# Side-chain changes in a minibinder against a VOC domain-containing protein

Target, a VOC domain-containing protein: MANPFVHIELQTKDLGKAKEFYSKLFDWQLEDLPMPGGGAPYTMINVGEGTGGGMFTNPEPNVPPQWLAYVGVDDIEASTRKARELGGTVVKDVMEVGEHGWMSVIVDPGGAVFAMWKSKEG

Starting binder, 71 residues: MTDEEVEKLMEELTEKMNSEPNDPDEVEARFKKIDQIMKEGKFSEELKRKFRLFSIFFFVFMIRKALAAYQ

Predicted structure:
């Protein structure tokens, strides 16, 4: 069984500057999804092959800019429980995301933040 | 419920998420209620597309708040 990286997501303080930097550095196809309420969009990162991702503005002053990796899992409840048993901190317990899937957010014992994902879409 | 009534629920929750103070637990509970309505009812394809986008907004909001609380 494999647990691939399935989504890589940037949290940034300045989405415009991030889009400019990464689009000049890489041949990514960036697609903005408008967000309700008229704020900054969610930017999809479409790559030719392999794992894509997204970008969004995280304005929370105490959260640093960072990449959040999502690891695909078969049983997100079991994997989240196991992460806790292995010494991880569950920052966000399993949450259903509409028709998209389920996620959890974990800090590993060394302090690195990552997420788990179970897709409803296959 | 009608498409318009669900759209109003989504607009109200959007305002909640964009206003401070906000309670992430309350936001999650209200999102779950809308999600249940969407699962149980029959709605236009346009509303379903709006809800898929709304779900991403909810997702972003919850990640932001969870990480902020951890710090």
């Amino acid at each position: 069984m494999a647990n691939p990286f399935v989504h890589i997501e940037l949290q940034t303080k300045d989405l415009g500057k991030a889009k400019e930097f990464y689009s000049k550095l890489f041949d990514w196809q960036l697609e903005d999804l408008p967000m309700p309420g008229g704020g900054a969009p969610y930017t999809m990162i479409n790559v030719g092959e392999g794992t894509g991702g997204g970008m969004f503005t995280n304005p929370e002053p105490n959260v640093p800019p960072q990449w959040l990796a999502y690891v695909g899992v078969d049983d997100i409840e079991a994997s989240t429980r196991k992460a806790r048993e292995l010494g991880g901190t569950v920052v966000k317990d399993v949450m259903e995301v509409g028709e998209h899937g389920w996620m959890s957010v974990i800090v590993d014992p060394g302090g690195a933040v990552f997420a788990m994902w179970k897709s409803k879409e296959g | 419920m009608t498409d318009e009534e669900v759209e109003k629920l989504m607009e109200e929750l959007t305002e909640k998420m964009n206003s401070e103070p906000n309670d992430p637990d309350e936001v999650e509970a209200r999102f779950k209620k809308i999600d249940q309505i969407m699962k149980e009812g029959k709605f236009s394809e346009e509303l379903k597309r709006k809800f898929r986008l709304f779900s991403i907004f909810f997702f972003v909001f919850m990640i932001r708040k969870a990480l902020a609380a951890y710090q």

The site was a stretch of target strands, including Tyr42, Phe56, Met95, Val97 and Met103, bordered by loops around Pro36, Glu60 and Glu99. The binder laid its third helix across this surface, with further contacts from helices 1 and 2. All structures and binding effects described here were computed, not measured.

## Trial 1: V60L/A66R/L67I

In binder helix 3, Val60 touched target Met35, Tyr42 and Phe56, Ala66 touched target Lys92, and Leu67 touched target Val63. Carrying V60L/A66R/L67I, the binder was predicted to attach far less firmly, and the changes were dropped. Ile67 added target Val105 and Val113, but Leu60 lost Met35 and Arg66 lay against Lys92. Charge repulsion or crowding may have been responsible.

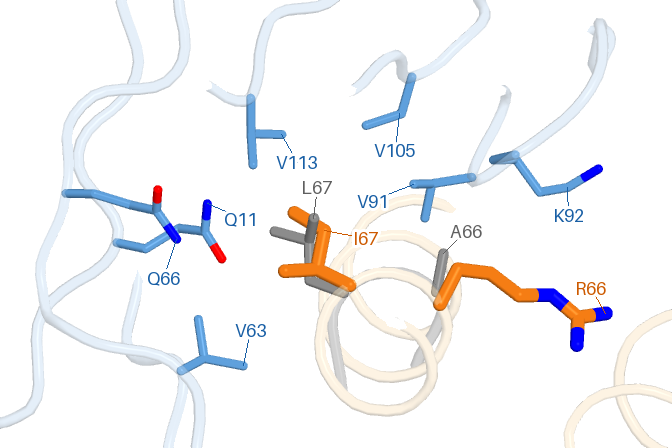
L67I and A66R near target Val63, Lys92 and Val113, with old side chains gray, new ones orange and target residues blue. These views use one predicted model apiece and draw its polar contacts as dashes; only those that persist from model to model count as bonds in the text.

## Trial 2: L53Y/F57W/I63L

Along helix 3, Leu53 met target Leu33 and Pro34, Phe57 met target Met35 and Pro36, and Ile63 met target Phe56 and Met103. The variant's modelled grip was looser than before. Trp57 gained contacts, including a hydrogen bond to the Pro34 backbone, while Tyr53 lost Pro34 and Leu63 traded Met103 for target Leu68. Those losses may have outweighed the larger ring's extra packing.

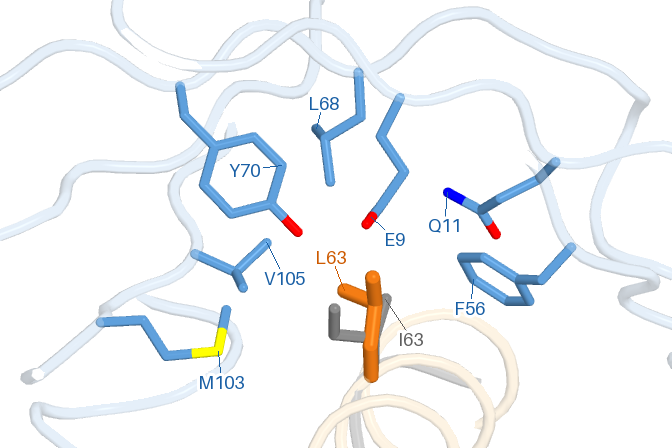
I63L among target Phe56, Leu68 and Met103.

## Trial 3: F54L

Binder Phe54, in helix 3, only grazed target Pro36. By prediction, F54L left the binder binding about as tightly, and it was not kept. Leucine grazed the same proline, suggesting that the ring had contributed little.

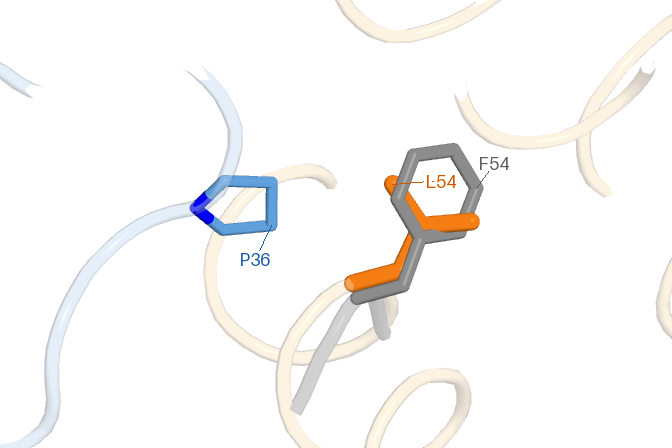
F54L beside target Pro36.

## Trial 4: M62Q

Binder Met62, in helix 3, rested on target Lys92 and Met95. The M62Q variant's computed binding paralleled that of the best design so far. Glutamine kept both contacts and hydrogen-bonded to Lys92, a bond that may merely have replaced one with water.

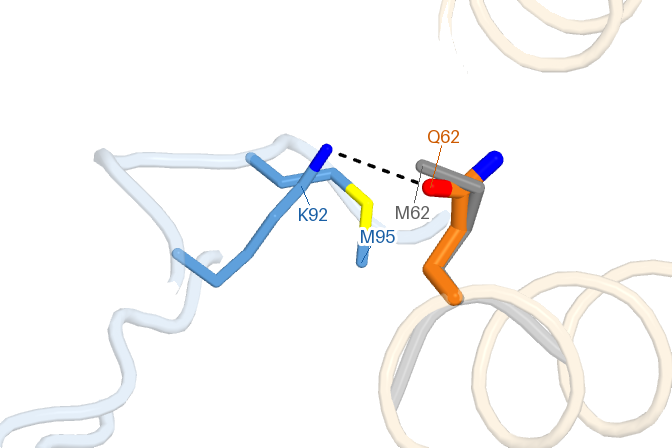
M62Q with target Lys92 and Met95.

## Trial 5: I56V

Binder Ile56, in helix 3, lay against target Tyr42 and His100. With I56V, predicted affinity held roughly steady. Valine, one carbon smaller, kept Tyr42 and lost His100, so that particular contact appeared dispensable.

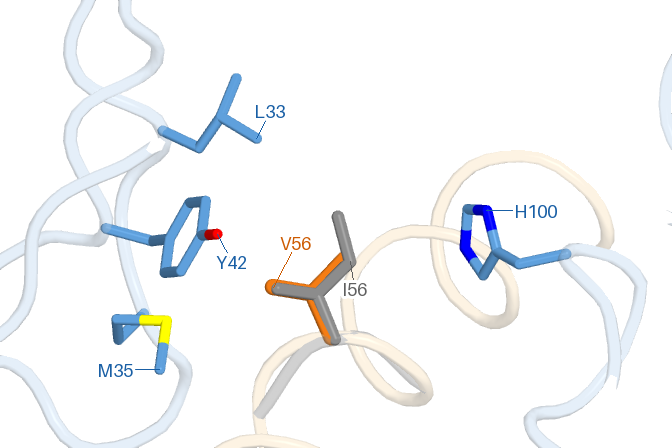
I56V near target Tyr42 and His100.

## Trial 6: T14I/D35N/F58V

Thr14 in binder helix 1 touched target Pro36, Asp35 in helix 2 sat near the like-charged target Glu96, and Phe58 in helix 3 leaned on target Met95. Carrying T14I/D35N/F58V, the binder was expected to attach more firmly, and this became the best design so far.

Asn35 hydrogen-bonded to Glu96, Ile14 stayed on Pro36, and Val58 only brushed Met95. Binder Phe31 also shifted from target Gly98 onto Met95 and Val97. Replacing a repelling carboxylate with a neutral amide plausibly helped, as might a more hydrophobic partner for the proline, but no change was tested alone.

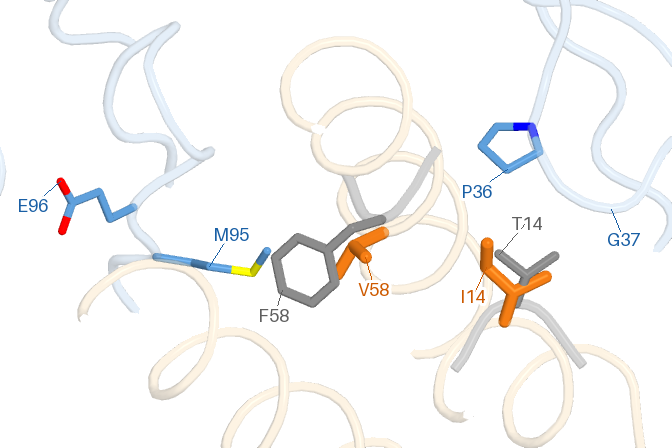
T14I and F58V with target Pro36 and Met95.

## Trial 7: N18Q

Binder Asn18, in helix 1, scarcely reached target Gly37. The N18Q variant's predicted grip was essentially no tighter or looser than before. The longer amide hydrogen-bonded to the Gly37 backbone, while binder Val60 lost target Met35. The two effects may have cancelled.

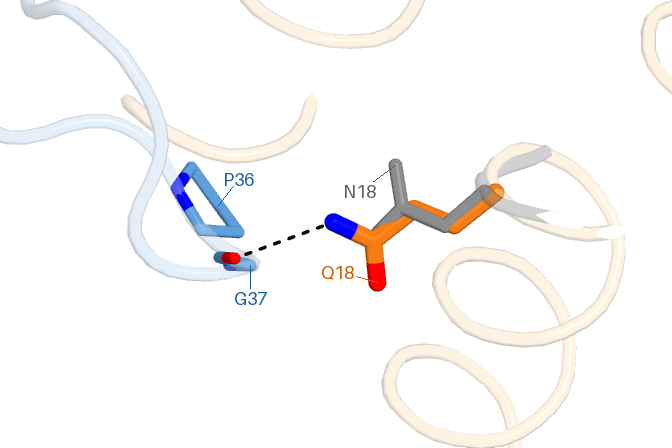
N18Q beside target Pro36 and Gly37.

## Trial 8: F59A

Binder Phe59, midway along helix 3, pressed on the target's Tyr70, Val97 and Met103. In the model, F59A left the binder binding more tightly, and it was carried forward.

Alanine gave up target Tyr70 but still touched Val97 and Met103. Meanwhile binder Leu53 regained target Pro34, and binder Ile63 regained target Met103. The ring had probably been too bulky for this spot, and a methyl group may have let the helix settle better against the strands.

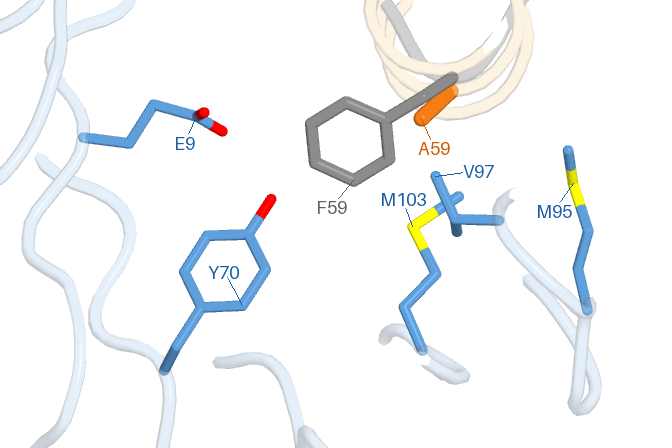
F59A facing target Tyr70, Val97 and Met103.

## Trial 9: E28Q/V58M/I63W

Glu28 in binder helix 2 formed a salt bridge with target Lys92 and, like binder Val58, touched target Met95. Binder Ile63 sat on target Leu68 and Met103. The variant's computed binding fell far short of the best design so far.

Trp63 made broad contact and hydrogen-bonded to target Glu9 and Tyr70. However, Gln28 reduced the salt bridge to a hydrogen bond, Met58 found no stable partner, and binder Phe31 lost target Met95 and Val97. The large indole may have wedged the surfaces apart, though the lost charge could also have mattered.

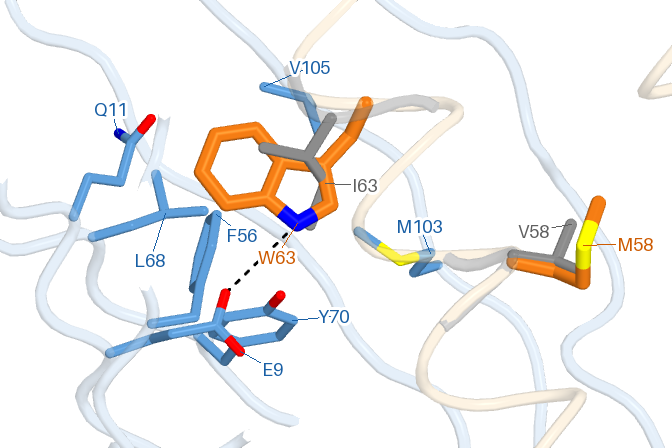
I63W and V58M, with target Glu9, Leu68, Tyr70 and Met103.

## Trial 10: F57A

Binder Phe57 now covered target Pro34, Met35, Pro36 and Tyr42. With F57A, modelled affinity stayed about level, and phenylalanine was retained. Alanine reached only Met35 and Pro36, so the ring's wider coverage apparently brought little net benefit.

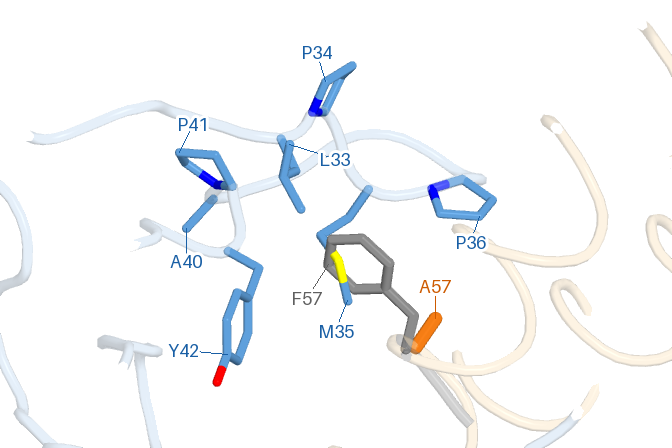
F57A near target Pro34, Met35, Pro36 and Tyr42.

## Trial 11: S55N/R64Y/K65H

In helix 3, Ser55 touched target Val97, and Arg64 lay along target Asn58 and Pro59. Both Arg64 and its neighbour Lys65 formed salt bridges with target Glu60. Carrying S55N/R64Y/K65H, the binder was predicted to attach less firmly. Asn55 added target His100 and Tyr64 stayed against the loop, but His65 hardly reached Glu60. Losing both bridges to that acid was a plausible cause.

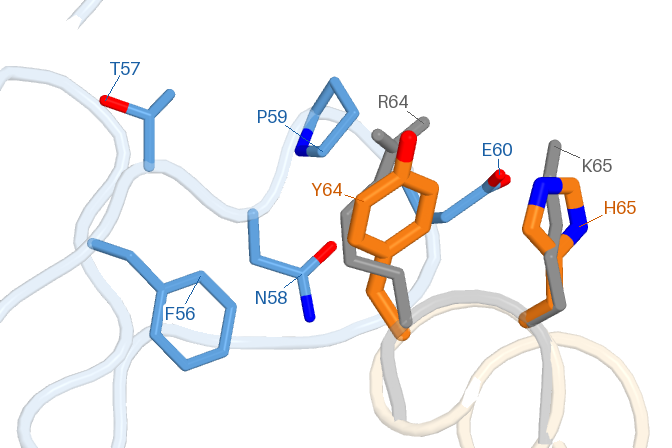
R64Y and K65H by target Asn58, Pro59 and Glu60.

## Trial 12: N35D/I63S/A68I

Binder Asn35 hydrogen-bonded to target Glu96, and binder Ile63 contacted target Leu68 and Met103. Ala68, late in helix 3, touched target Glu60 and made a backbone hydrogen bond with target Asn62. The variant's expected grip was much looser than before.

Asp35 restored the like-charge pairing, Ser63 exchanged hydrophobic packing for a hydrogen bond to target Gln11, and Ile68 gained target Val63 but lost the Asn62 bond. Any of these could have contributed.

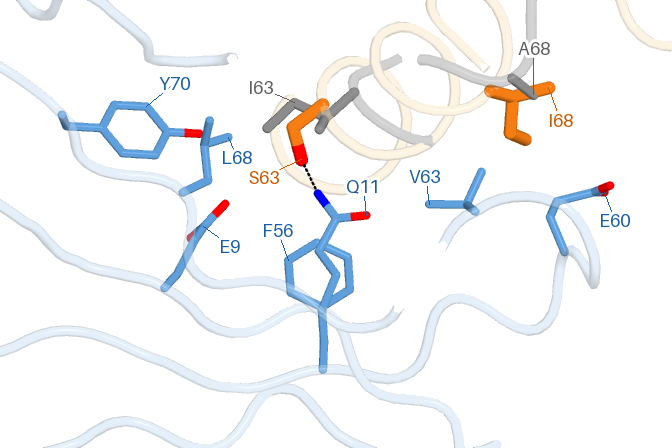
I63S and A68I with target Gln11, Glu60, Val63 and Leu68.

## Trial 13: F31L/K65Y/A68N

Phe31 in binder helix 2 covered target Met95 and Val97. Binder Lys65 paired with target Glu60, and binder Ala68 met target Glu60 and Asn62. By prediction, F31L/K65Y/A68N left the binder binding less tightly. Leu31 kept only Met95, Tyr65 made no lasting contact, and Asn68 lost the backbone bond to Asn62. The combination seemed to weaken both flanks of the site.

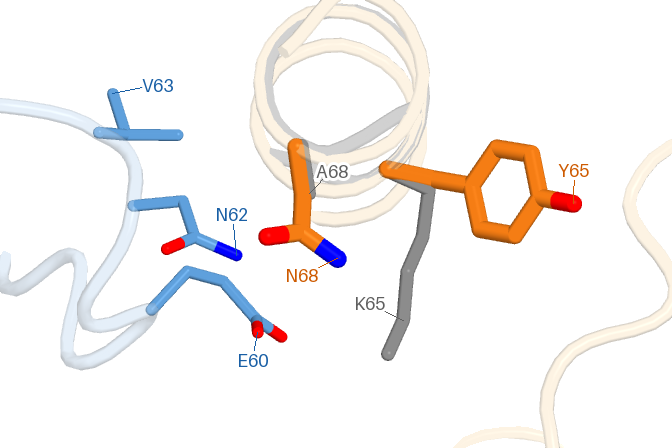
A68N and K65Y near target Glu60, Asn62 and Val63.

## Trial 14: R64M

Binder Arg64 ran along target Asn58 and Pro59 and paired with target Glu60. The R64M variant's computed binding roughly matched the best design so far. Methionine lost the salt bridge, kept the loop packing and added target Phe56. That packing may have compensated, particularly with binder Lys65 still bridging to Glu60.

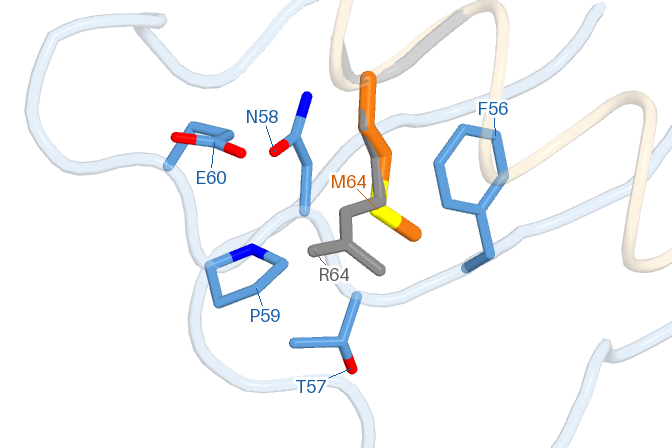
R64M beside target Phe56, Asn58, Pro59 and Glu60.

## Trial 15: E28W/N35R/R52K

Binder Glu28 paired with target Lys92, and binder Asn35 bonded to target Glu96. Arg52, in helix 3, lay against target Glu99 and His100, with a salt bridge to the first and a backbone hydrogen bond to the second. With E28W/N35R/R52K, predicted affinity fell sharply.

Trp28 touched only target Met95, and Lys52 kept only its salt bridge. Arg35 paired with Glu96, but binder Lys39 lost its own bridge there, and binder Phe31 came off the target. One new charge pair probably could not repay so much disruption.

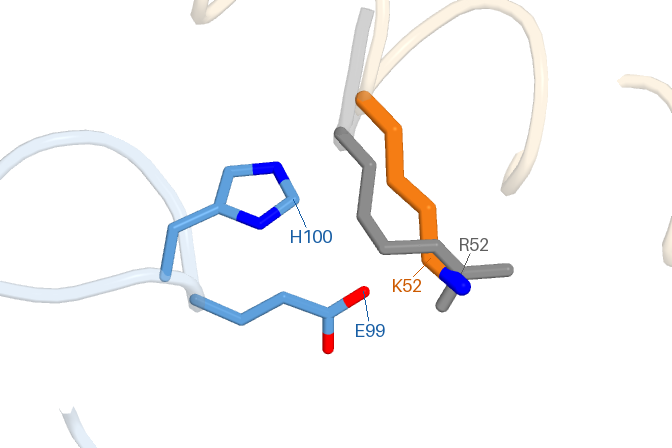
R52K with target Glu99 and His100.

## Trial 16: I14Y

Binder Ile14 rested on target Pro36. Carrying I14Y, the binder was modelled to attach with about equal firmness. Tyrosine added target Met35 and a hydrogen bond to the Pro36 backbone, while binder Phe31 lost target Val97. Extra contact with this loop again seemed to earn little.

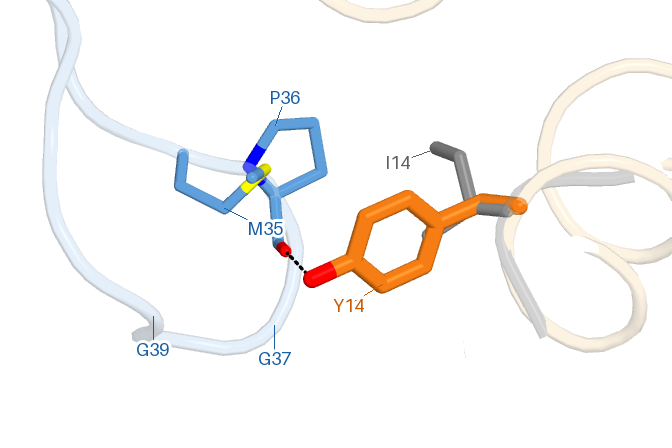
I14Y against target Met35, Pro36 and Gly37.

## Trial 17: I14L/M62K/L67F

Binder Ile14 touched target Pro36, Met62 touched target Lys92 and Met95, and Leu67 touched target Val63 and Val113. The variant's predicted grip was far looser than before.

Leu14 kept Pro36, Lys62 lost Lys92, and Phe67 spread onto target Gln11, Gln66, Leu68 and Val105. Binder Glu28 and Phe31 both lost Met95. Repulsion between the lysines, or the bulk of the new ring, may have shifted the binder.

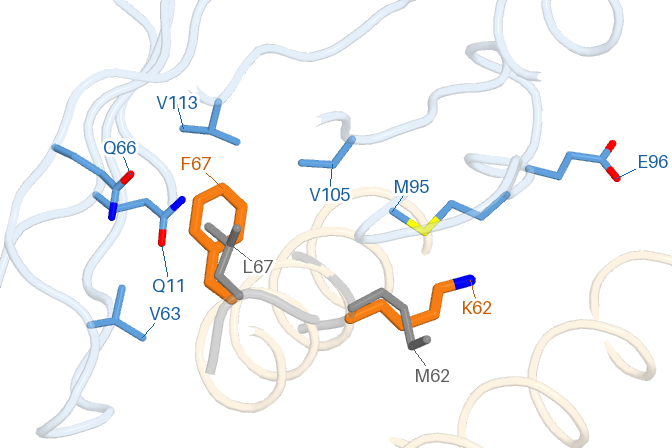
L67F and M62K with target Val63, Met95 and Val113.

## Trial 18: F57N

Binder Phe57 lay over target Pro34, Met35, Pro36 and Tyr42. In the model, F57N left the binder binding about as tightly. Asparagine touched Met35 and hydrogen-bonded to the Pro36 backbone. Like alanine, it suggested that this position did not need an aromatic ring.

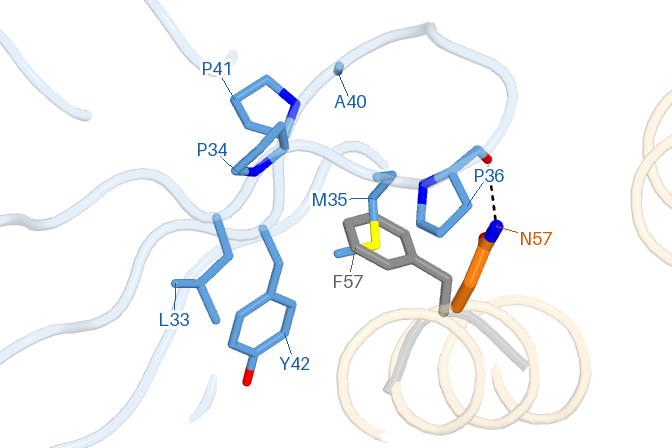
F57N near target Met35, Pro36 and Tyr42.

## Trial 19: A59L/R64H/Y70F

Binder Ala59 faced target Val97 and Met103, and Arg64 met target Asn58, Pro59 and Glu60. The binder's own Tyr70, ending helix 3, lay on target Thr89, Val91 and Val107. The variant's computed binding underperformed the best design so far.

Leu59 and Phe70 kept the same partners, while His64 lost Pro59 and the Glu60 bridge and reached target Gln11 and Phe56. Since methionine had shed that bridge harmlessly, renewed bulk at 59 was a candidate, but the contacts did not settle the cause.

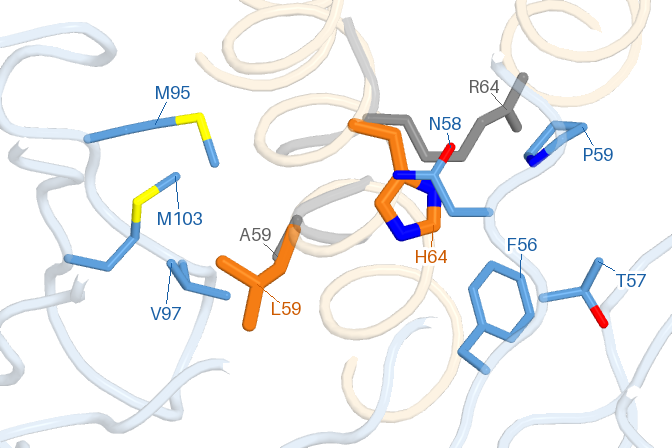
R64H and A59L with target Phe56, Asn58, Val97 and Met103.

## The resulting design

The overall best came from trial 8 and carried T14I/D35N/F58V/F59A. Its predicted binding was far better than the starting binder's, and its interface was modelled with confidence.

Final sequence: MTDEEVEKLMEELIEKMNSEPNDPDEVEARFKKINQIMKEGKFSEELKRKFRLFSIFVAVFMIRKALAAYQ

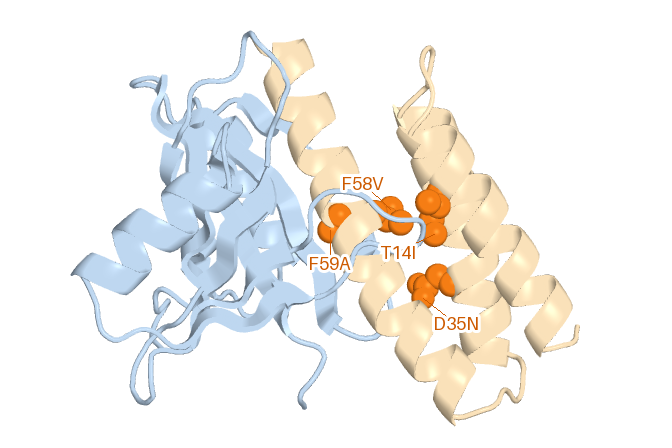
The whole final complex, with the target pale blue, the binder pale orange and the changed side chains as orange spheres.

## What this target wants from a binder

The predictions favored a closely seated helix 3 with modest hydrophobic side chains facing the target's strands. The clearest case was alanine at binder position 59, the only change that helped on its own. Val60, Ile63 and Leu67 completed that face. Every variant that altered them fared worse, although always with other changes present.

Around this core, the predictions favored complementary polar groups: binder Glu28 against target Lys92, Asn35 and Lys39 against target Glu96, Arg52 against target Glu99 and His100, and a positive side chain such as Lys65 against target Glu60. Binder Phe31 often lost its packing on target Met95 and Val97 in weaker variants, and both replacements of binder Ala68 lost the backbone bond to target Asn62. Binder positions 14, 18, 54, 56, 57, 62 and 64 tolerated the single changes tried, without gain.

The features to avoid, mostly inferred from combined changes, were large rings at binder positions 59, 63 and 67, a small polar residue at 63, an acid at 35, and positive charges at 62 or 66 near target Lys92. Additional contacts alone did not reliably improve predicted binding.